Side-chain swaps in a nanobody against a molybdopterin synthase sulfur carrier

The target was the molybdopterin synthase sulfur carrier subunit from Streptomyces sp. I6.

Target sequence: MIMGTDVQVLYFGILREMYVQAREEHFSLASGATVADLVERIGERHPPFVPIRERIRIAVNEEFAASGHVLSTGDTVALIPRSPEDRTATAS

Starting nanobody, numbered sequentially along the chain: EVQLVESGGGLVQAGGSLRLSCAASGSISSNNIYGWYRQAPGKQRVVVASILDGGDGYYSNSVKGRFTISRDNAKNTVYLQMNSLKPEDTAVYYCWLLQDDDTYYWGQGTQVTVSS

Predicted structure:
Amino acid sequence: MIMGTDVQVLYFGILREMYVQAREEHFSLASGATVADLVERIGERHPPFVPIRERIRIAVNEEFAASGHVLSTGDTVALIPRSPEDRTATAS
Amino acid sequence: EVQLVESGGGLVQAGGSLRLSCAASGSISSNNIYGWYRQAPGKQRVVVASILDGGDGYYSNSVKGRFTISRDNAKNTVYLQMNSLKPEDTAVYYCWLLQDDDTYYWGQGTQVTVSS
Repeated sequence: MIMGTDVQVLYFGILREMYVQAREEHFSLASGATVADLVERIGERHPPFVPIRERIRIAVNEEFAASGHVLSTGDTVALIPRSPEDRTATAS
Repeated sequence: EVQLVESGGGLVQAGGSLRLSCAASGSISSNNIYGWYRQAPGKQRVVVASILDGGDGYYSNSVKGRFTISRDNAKNTVYLQMNSLKPEDTAVYYCWLLQDDDTYYWGQGTQVTVSS
């Protein structure tokens, strides 16, 4: 069994702006890791993300993917907030 | 429509404490998420704490162990207890709310200044 799955993660919207403060990150995962496993690793690296992890859409190589999707080395995984352009309340 | 109003900021010496409050009004959904982010001059904004409806709090590494987020659902109010303050904590602090329809709201912010 070949160890490890290496993926690149791209962050959009408030994830890029406030949670990760980066456009992209690299993750090394166990062989056979899924999107769900990646999301767990992102929450470990960025704990304030944990409450909103189910409020995002995930695409692998530009195709939306379910949490059980198995990742391959070289995959690009995009994390896209469901509300990509949130706003303040008018008075605030 | 939701309004968020922060209070409790101010000037404090390093090692001191402050407690921020954020009162939310309007149509507040169930299953919501509150949090605090801060922005220092010339820096990117960053979420420092978030809290689930059930009361579990999550913290950035920079504030973990020093800050405590809490909420009073009956008052639609979220709090940030900030202990052992450092000059690096100087920023405008904003509360935010994520509703169950994925709409985010932000307050006007409250200034926290920590002198050395």

All structures and effects described here are predictions from a structural model, unverified by experiment.

The first variant changed the nanobody's Ile33 to Thr in CDR1, where the isoleucine lay against the target's Pro51 and Ile52. The swap was predicted to diminish binding sharply, and no reliable pose emerged. A smaller, polar side chain probably covered this hydrophobic patch poorly.

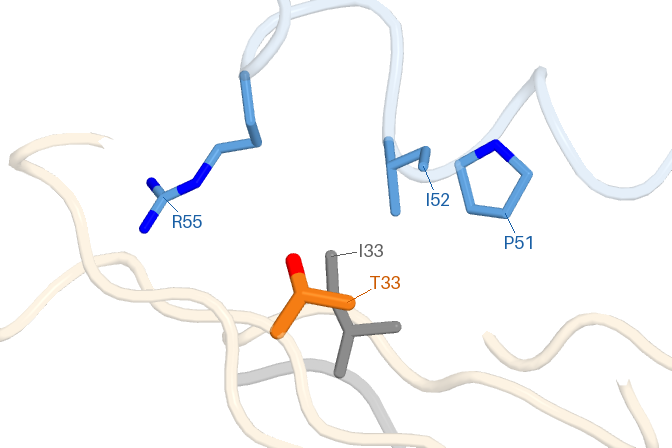
Ile33 to Thr near the target's Pro51, Ile52 and Arg55, with the old side chain gray, the new one orange and target residues blue. Only one of the repeated predictions is pictured each time, with dashes for its possible hydrogen bonds; only those that persist from model to model count as bonds in the text.

In CDR3, Thr103, which only grazed the target's Ser83, was changed to Val. Predicted affinity was higher, and this became the best design so far. Val103 rested against the target's Pro84 and Arg87, while the nanobody's Ser50 and Tyr104 gained packing against the target's Pro51 and Tyr19, respectively. Replacing a hydroxyl with a methyl likely suited the proline ring and the arginine's carbon chain.

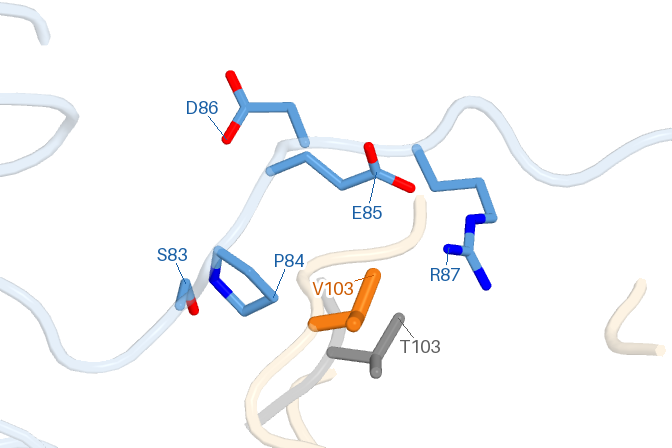
Thr103 to Val beside the target's Ser83, Pro84 and Arg87.

With Val103 in place, Leu52 was changed to Asp in CDR2, where the leucine leaned on the target's Pro51. The predicted effect was strongly negative. The model could not place the nanobody with confidence, leaving no contacts to explain the result.

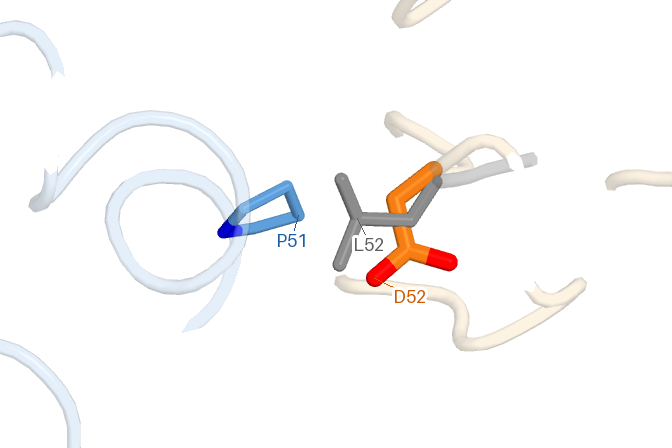
Leu52 to Asp by the target's Pro51, with the variant overlaid on the earlier pose.

The next swap was Ile51 to Leu, at a CDR2 position that hardly met the target's Pro51. It was expected to reduce affinity greatly and gave no dependable pose. This position usually points into a nanobody's core, so a differently branched side chain may have disturbed the loop's support.

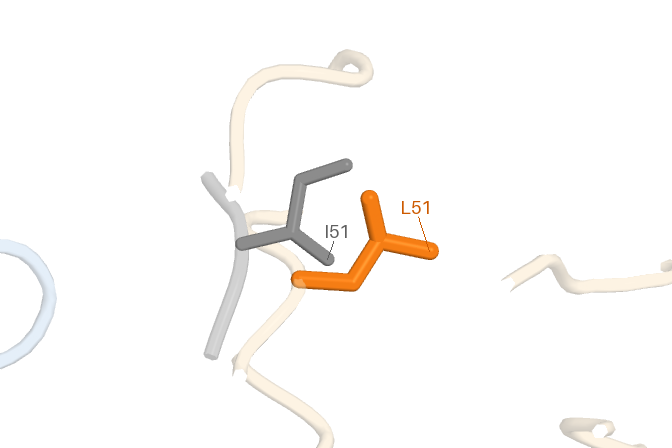
Ile51 to Leu, with no target residue close enough to draw.

One variant combined Tyr34 to Arg in CDR1 with Gln99 to Asp in CDR3. Tyr34 had no lasting target contact, and Gln99 made a backbone hydrogen bond to the target's Arg55. The pair was predicted to boost binding, and both swaps were carried forward. Arg34 also lacked a lasting contact, and Asp99 kept the bond. The nanobody's Ser50 and Trp106 gained packing on the target's Pro48 and Met18, while its Val103 and Tyr104 lost packing on the target's Arg87 and Tyr19. A negative charge near that Arg55 may have helped, but neither swap was tested alone.

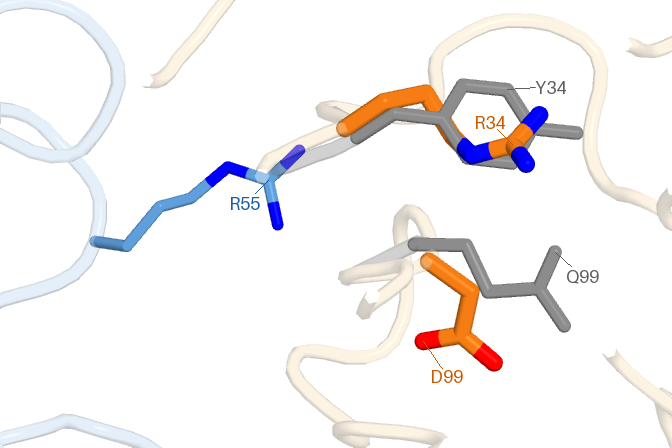
Gln99 to Asp and Tyr34 to Arg, with the target's Arg55.

Asn31 to Val in CDR1 was then paired with Tyr59 to Arg in CDR2. Asn31 had brushed the target's Arg55, and Tyr59 its Pro47 and Pro48. Predicted affinity was far lower than for the best design so far. With no trustworthy pose, the loss could not be traced to either swap.

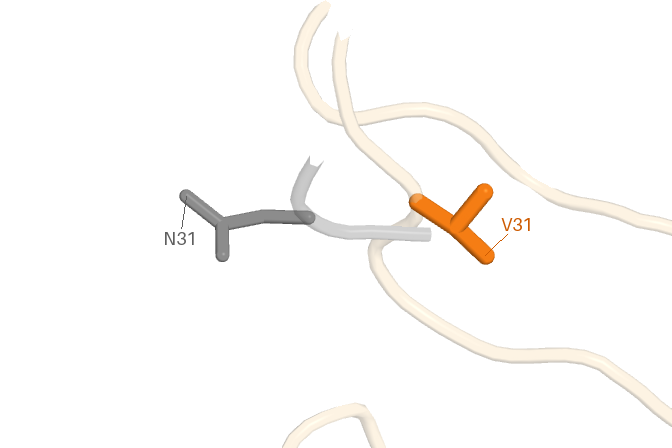
Asn31 to Val, overlaid on the earlier pose, with no target residue near enough to draw.

Another variant joined Ile51 to Arg with Asp102 to Glu. Ile51 sat at the fringe of the target's Pro51, whereas Asp102 in CDR3 formed a salt bridge with the target's Arg55 and touched its Arg82 and Ser83. The predicted effect was strongly negative, and the pose was uncertain. A buried charge at 51 or excess length at 102 could have been responsible.

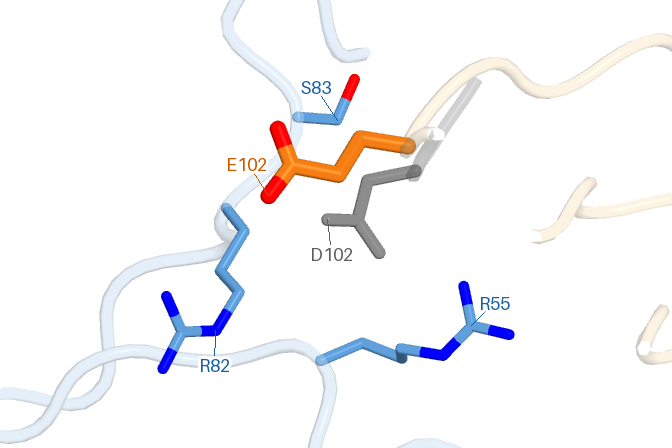
Asp102 to Glu near the target's Arg55, Arg82 and Ser83, overlaid on the earlier pose.

Gly54, a CDR2 residue with no persistent target contact, was changed to Lys. Predicted affinity was essentially unchanged, and the swap was not kept. The lysine found no steady partner either, probably because it faced solvent.

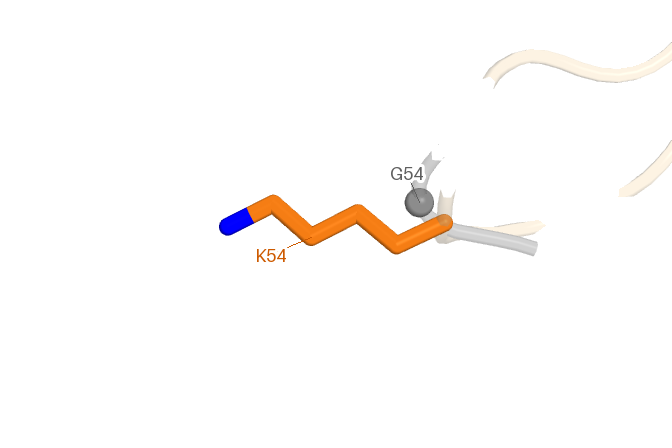
Gly54 to Lys, with no target residue within drawing range.

Asn31 to Asp came next, together with Leu52 to Tyr. The old residues had skimmed the target's Arg55 and packed against its Pro51, respectively. The variant was predicted to diminish binding greatly. Asp31 still scarcely reached the arginine, and Tyr52 held no steady contact. The nanobody's Ser50 and Trp106 also lost packing on the target's Pro48 and Ile14. The ring may have fitted poorly, though its effect was not isolated.

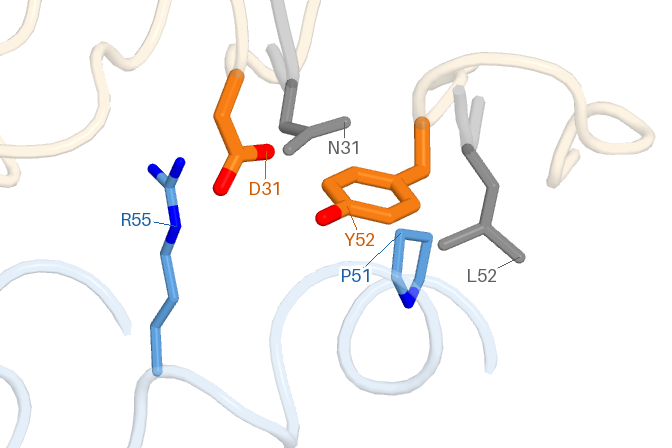
Asn31 to Asp and Leu52 to Tyr, with the target's Pro51 and Arg55.

Tyr59, at the edge of the target's Pro47 and Pro48, was changed to His. This was expected to reduce affinity severely, and no convincing pose was found. The tyrosine's faint contacts did not explain so large a loss.

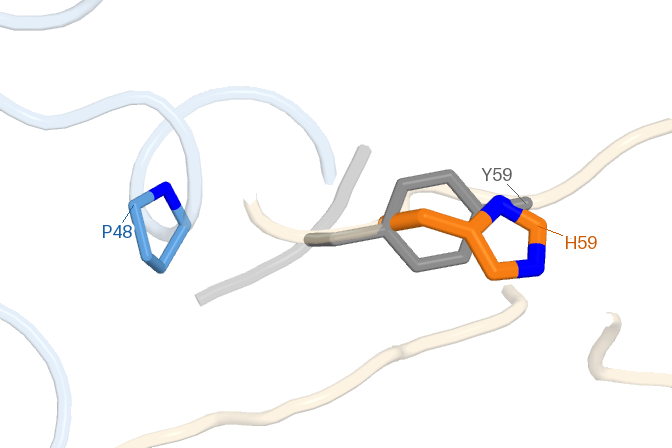
Tyr59 to His near the target's Pro48.

In CDR3, Tyr104 was changed to Phe. The tyrosine had packed against the target's Ile14 and hydrogen-bonded to its Tyr19. Predicted affinity was much lower. Phe104 touched the target's Ile14 and Met18 but lacked the bond. The nanobody's Trp106 lost both of those partners, although its Val103 regained the target's Arg87. The hydroxyl probably held the ring in a position that left room for Trp106.

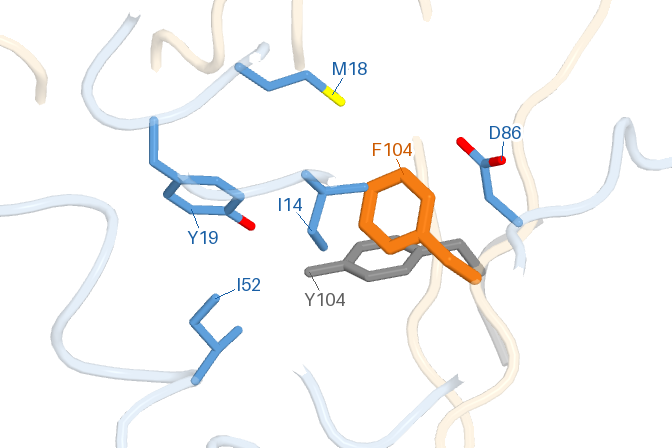
Tyr104 to Phe among the target's Ile14, Met18 and Tyr19.

The following variant changed Tyr59 to Thr, again beside the target's Pro47 and Pro48. The predicted effect was about neutral, so Tyr59 stayed. Thr59 made equally faint contact, while the nanobody's Ser60 and Trp106 picked up the target's Pro48 and Ala89. A ring was apparently unnecessary here, and why histidine fared so differently remained unclear.

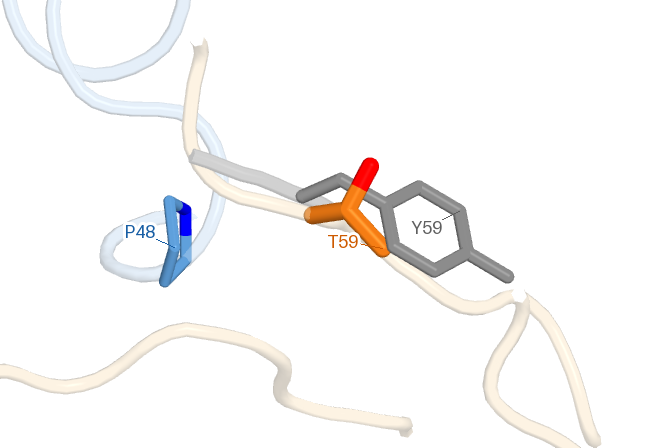
Tyr59 to Thr near the target's Pro48.

Leu52 to Asp was tried again, now alongside Arg34 and Asp99, with the leucine still resting on the target's Pro51. This time it was expected to enhance affinity, and the variant became the best design so far. Asp52 kept the proline contact, and the nanobody's Trp96 gained packing on the target's Met18. The contacts did not explain the reversal, but the swap's value seemed to depend on one or both of the intervening changes.

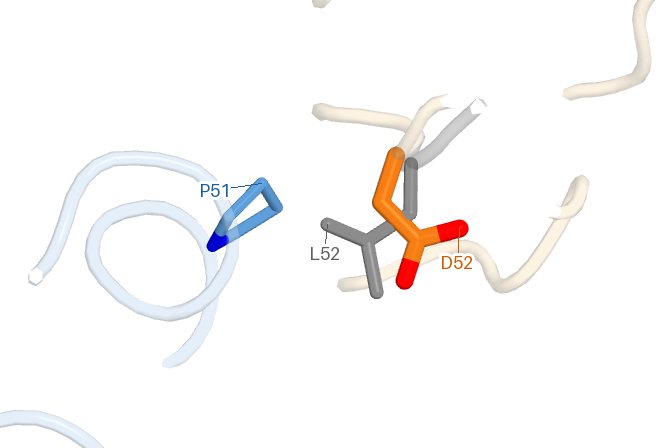
Leu52 to Asp against the target's Pro51.

Tyr58 to Ile in CDR2 was combined with Tyr104 to Leu. Tyr58 had covered the target's Pro47, Val50 and Pro51, and Tyr104 had engaged its Ile14 and Tyr19. Binding was predicted to diminish drastically, with no reliable pose. Both broad rings and the hydrogen-bonding hydroxyl at 104 were gone, and any of these losses might have mattered.

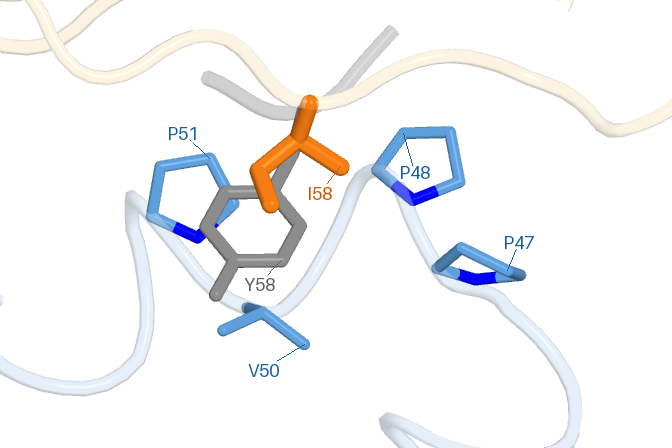
Tyr58 to Ile beside the target's Pro47, Pro48, Val50 and Pro51.

The nanobody's Asp52, lying on the target's Pro51, was then changed to Arg. The predicted effect was strongly negative. Arg52 kept that contact and added a salt bridge to the target's Glu54, and the nanobody's Asn31 made a backbone hydrogen bond to the target's Arg55. However, the nanobody's Gln44 and Tyr104 lost their hydrogen bonds to the target's Gln21 and Tyr19. The long side chain may have nudged the whole interface, costing more than the salt bridge repaid.

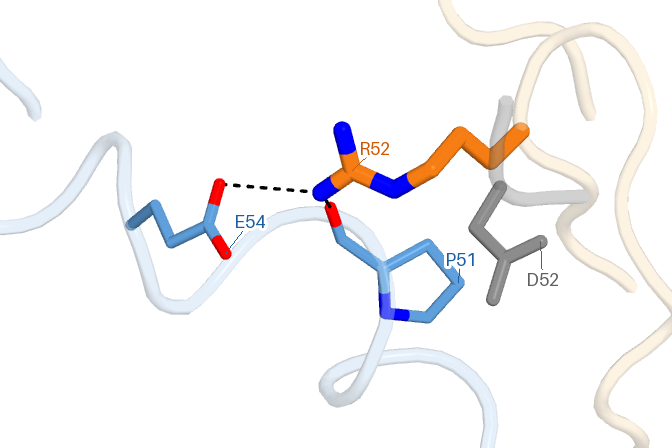
Asp52 to Arg with the target's Pro51 and Glu54.

Asp102, which paired with the target's Arg55 and touched its Arg82, was changed to Gln. Predicted affinity was far lower. Gln102 packed against both arginines and made a backbone hydrogen bond to the target's Ser83, but the salt bridge was gone. The nanobody's Gln44 and Trp96 also lost their holds on the target's Gln21 and Met18. The longer side chain was probably ill placed for a polar interaction with Arg55.

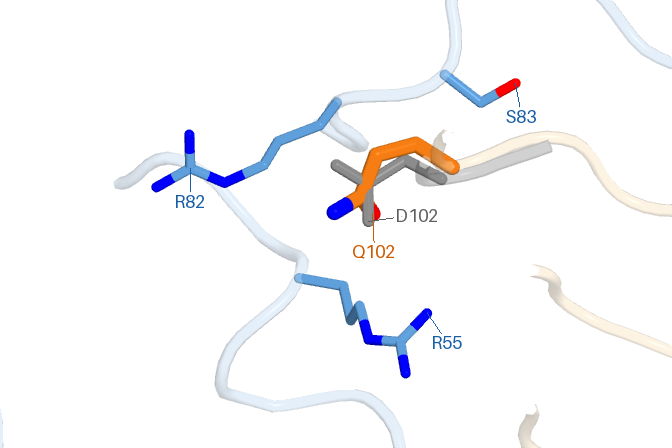
Asp102 to Gln among the target's Arg55, Arg82 and Ser83.

Leu98 in CDR3, nestled against the target's Ile52 and Arg55, was changed to Tyr. The swap was expected to reduce affinity. Tyr98 additionally reached the target's Ile14, but the pose shifted. The nanobody's Arg34 and Trp96 moved onto the target's Ile52, while its Ile33 lost the target's Pro51 and Ile52, and its Gln44 lost the bond to the target's Gln21. The ring seemed too bulky for the original arrangement.

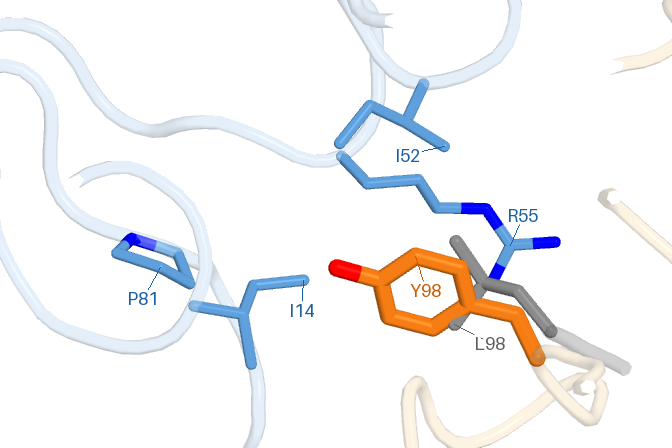
Leu98 to Tyr near the target's Ile14, Ile52 and Arg55.

From the same contacts, Leu98 was also changed to Gln. The predicted effect was negative. Gln98 retained the target's Arg55 but not its Ile52. The nanobody's Asp102 gained packing on that arginine, while its Gln44 and Trp96 let go of the target's Gln21 and Met18. A polar amide was likely a poor partner for the isoleucine.

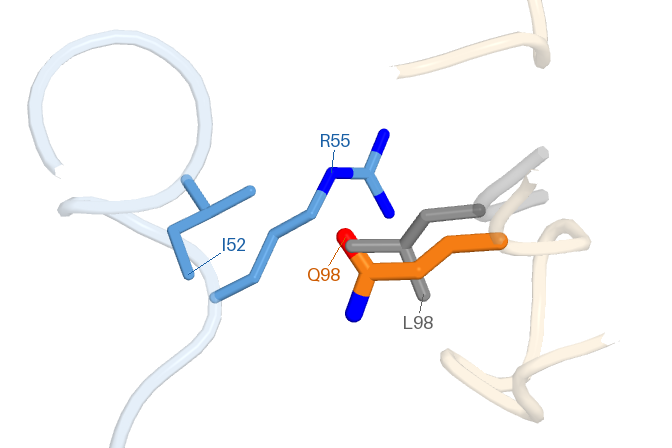
Leu98 to Gln beside the target's Ile52 and Arg55.

Asp102 to Asn altered the residue that formed the salt bridge with the target's Arg55 and lay against its Arg82. Predicted affinity stayed about the same, and Asp102 was retained. Asn102 hydrogen-bonded to the target's Arg55 and packed on its Arg82 and Ser83, and the nanobody's Gln44 gained packing on the target's Gln21. Set beside the glutamine result, this suggested that length mattered more than charge here.

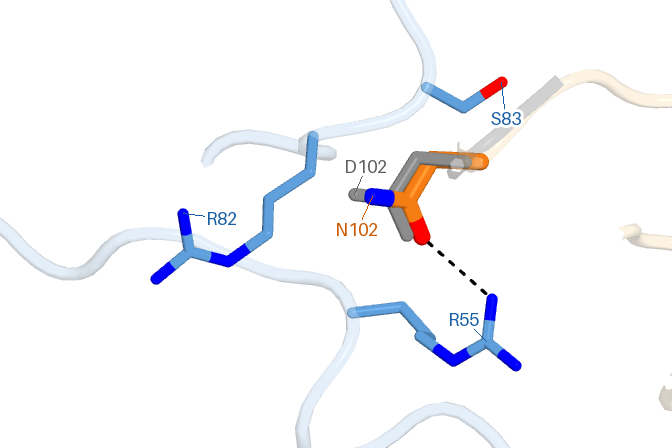
Asp102 to Asn among the target's Arg55, Arg82 and Ser83.

The best design overall carried Tyr34 to Arg, Leu52 to Asp, Gln99 to Asp and Thr103 to Val. Its predicted affinity was far higher than the starting nanobody's, and its interface was modelled with confidence.

Final sequence: EVQLVESGGGLVQAGGSLRLSCAASGSISSNNIRGWYRQAPGKQRVVVASIDDGGDGYYSNSVKGRFTISRDNAKNTVYLQMNSLKPEDTAVYYCWLLDDDDVYYWGQGTQVTVSS

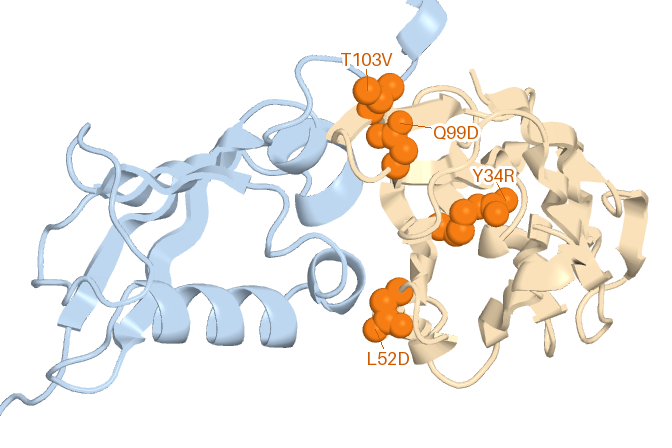
The final complex, with the target pale blue, the nanobody pale orange and the side chains that differ from the start as orange spheres.

Overall, the predictions favored a binder that covered two largely hydrophobic patches. Around the target's Ile14, Met18 and Tyr19, the nanobody used Tyr37, Val47, Trp96, Trp106 and Tyr104, which needed its hydroxyl. Nearby, its framework residues 44 to 47 made backbone hydrogen bonds with the target's Met18 and Gln21, and its Arg45 paired with the target's Glu17, though these positions were never varied. The target's stretch from Pro47 to Ile52 was covered by the nanobody's Ser50, Tyr58, Asp52, Ile33 and Leu98, with medium-sized hydrophobic side chains preferred at the last two. The target's Arg55 was best met by a short polar partner, Asp or Asn, at nanobody position 102. Val was favored over Thr at 103, and Asp at 52 only once Arg34 and Asp99 were present.

The predictions argued against polar side chains at nanobody positions 33 and 98, large ones at 52 and 98, longer ones at 102, His at 59 and replacing Ile51. They also showed that a new contact was no guarantee of improvement when established ones elsewhere were lost.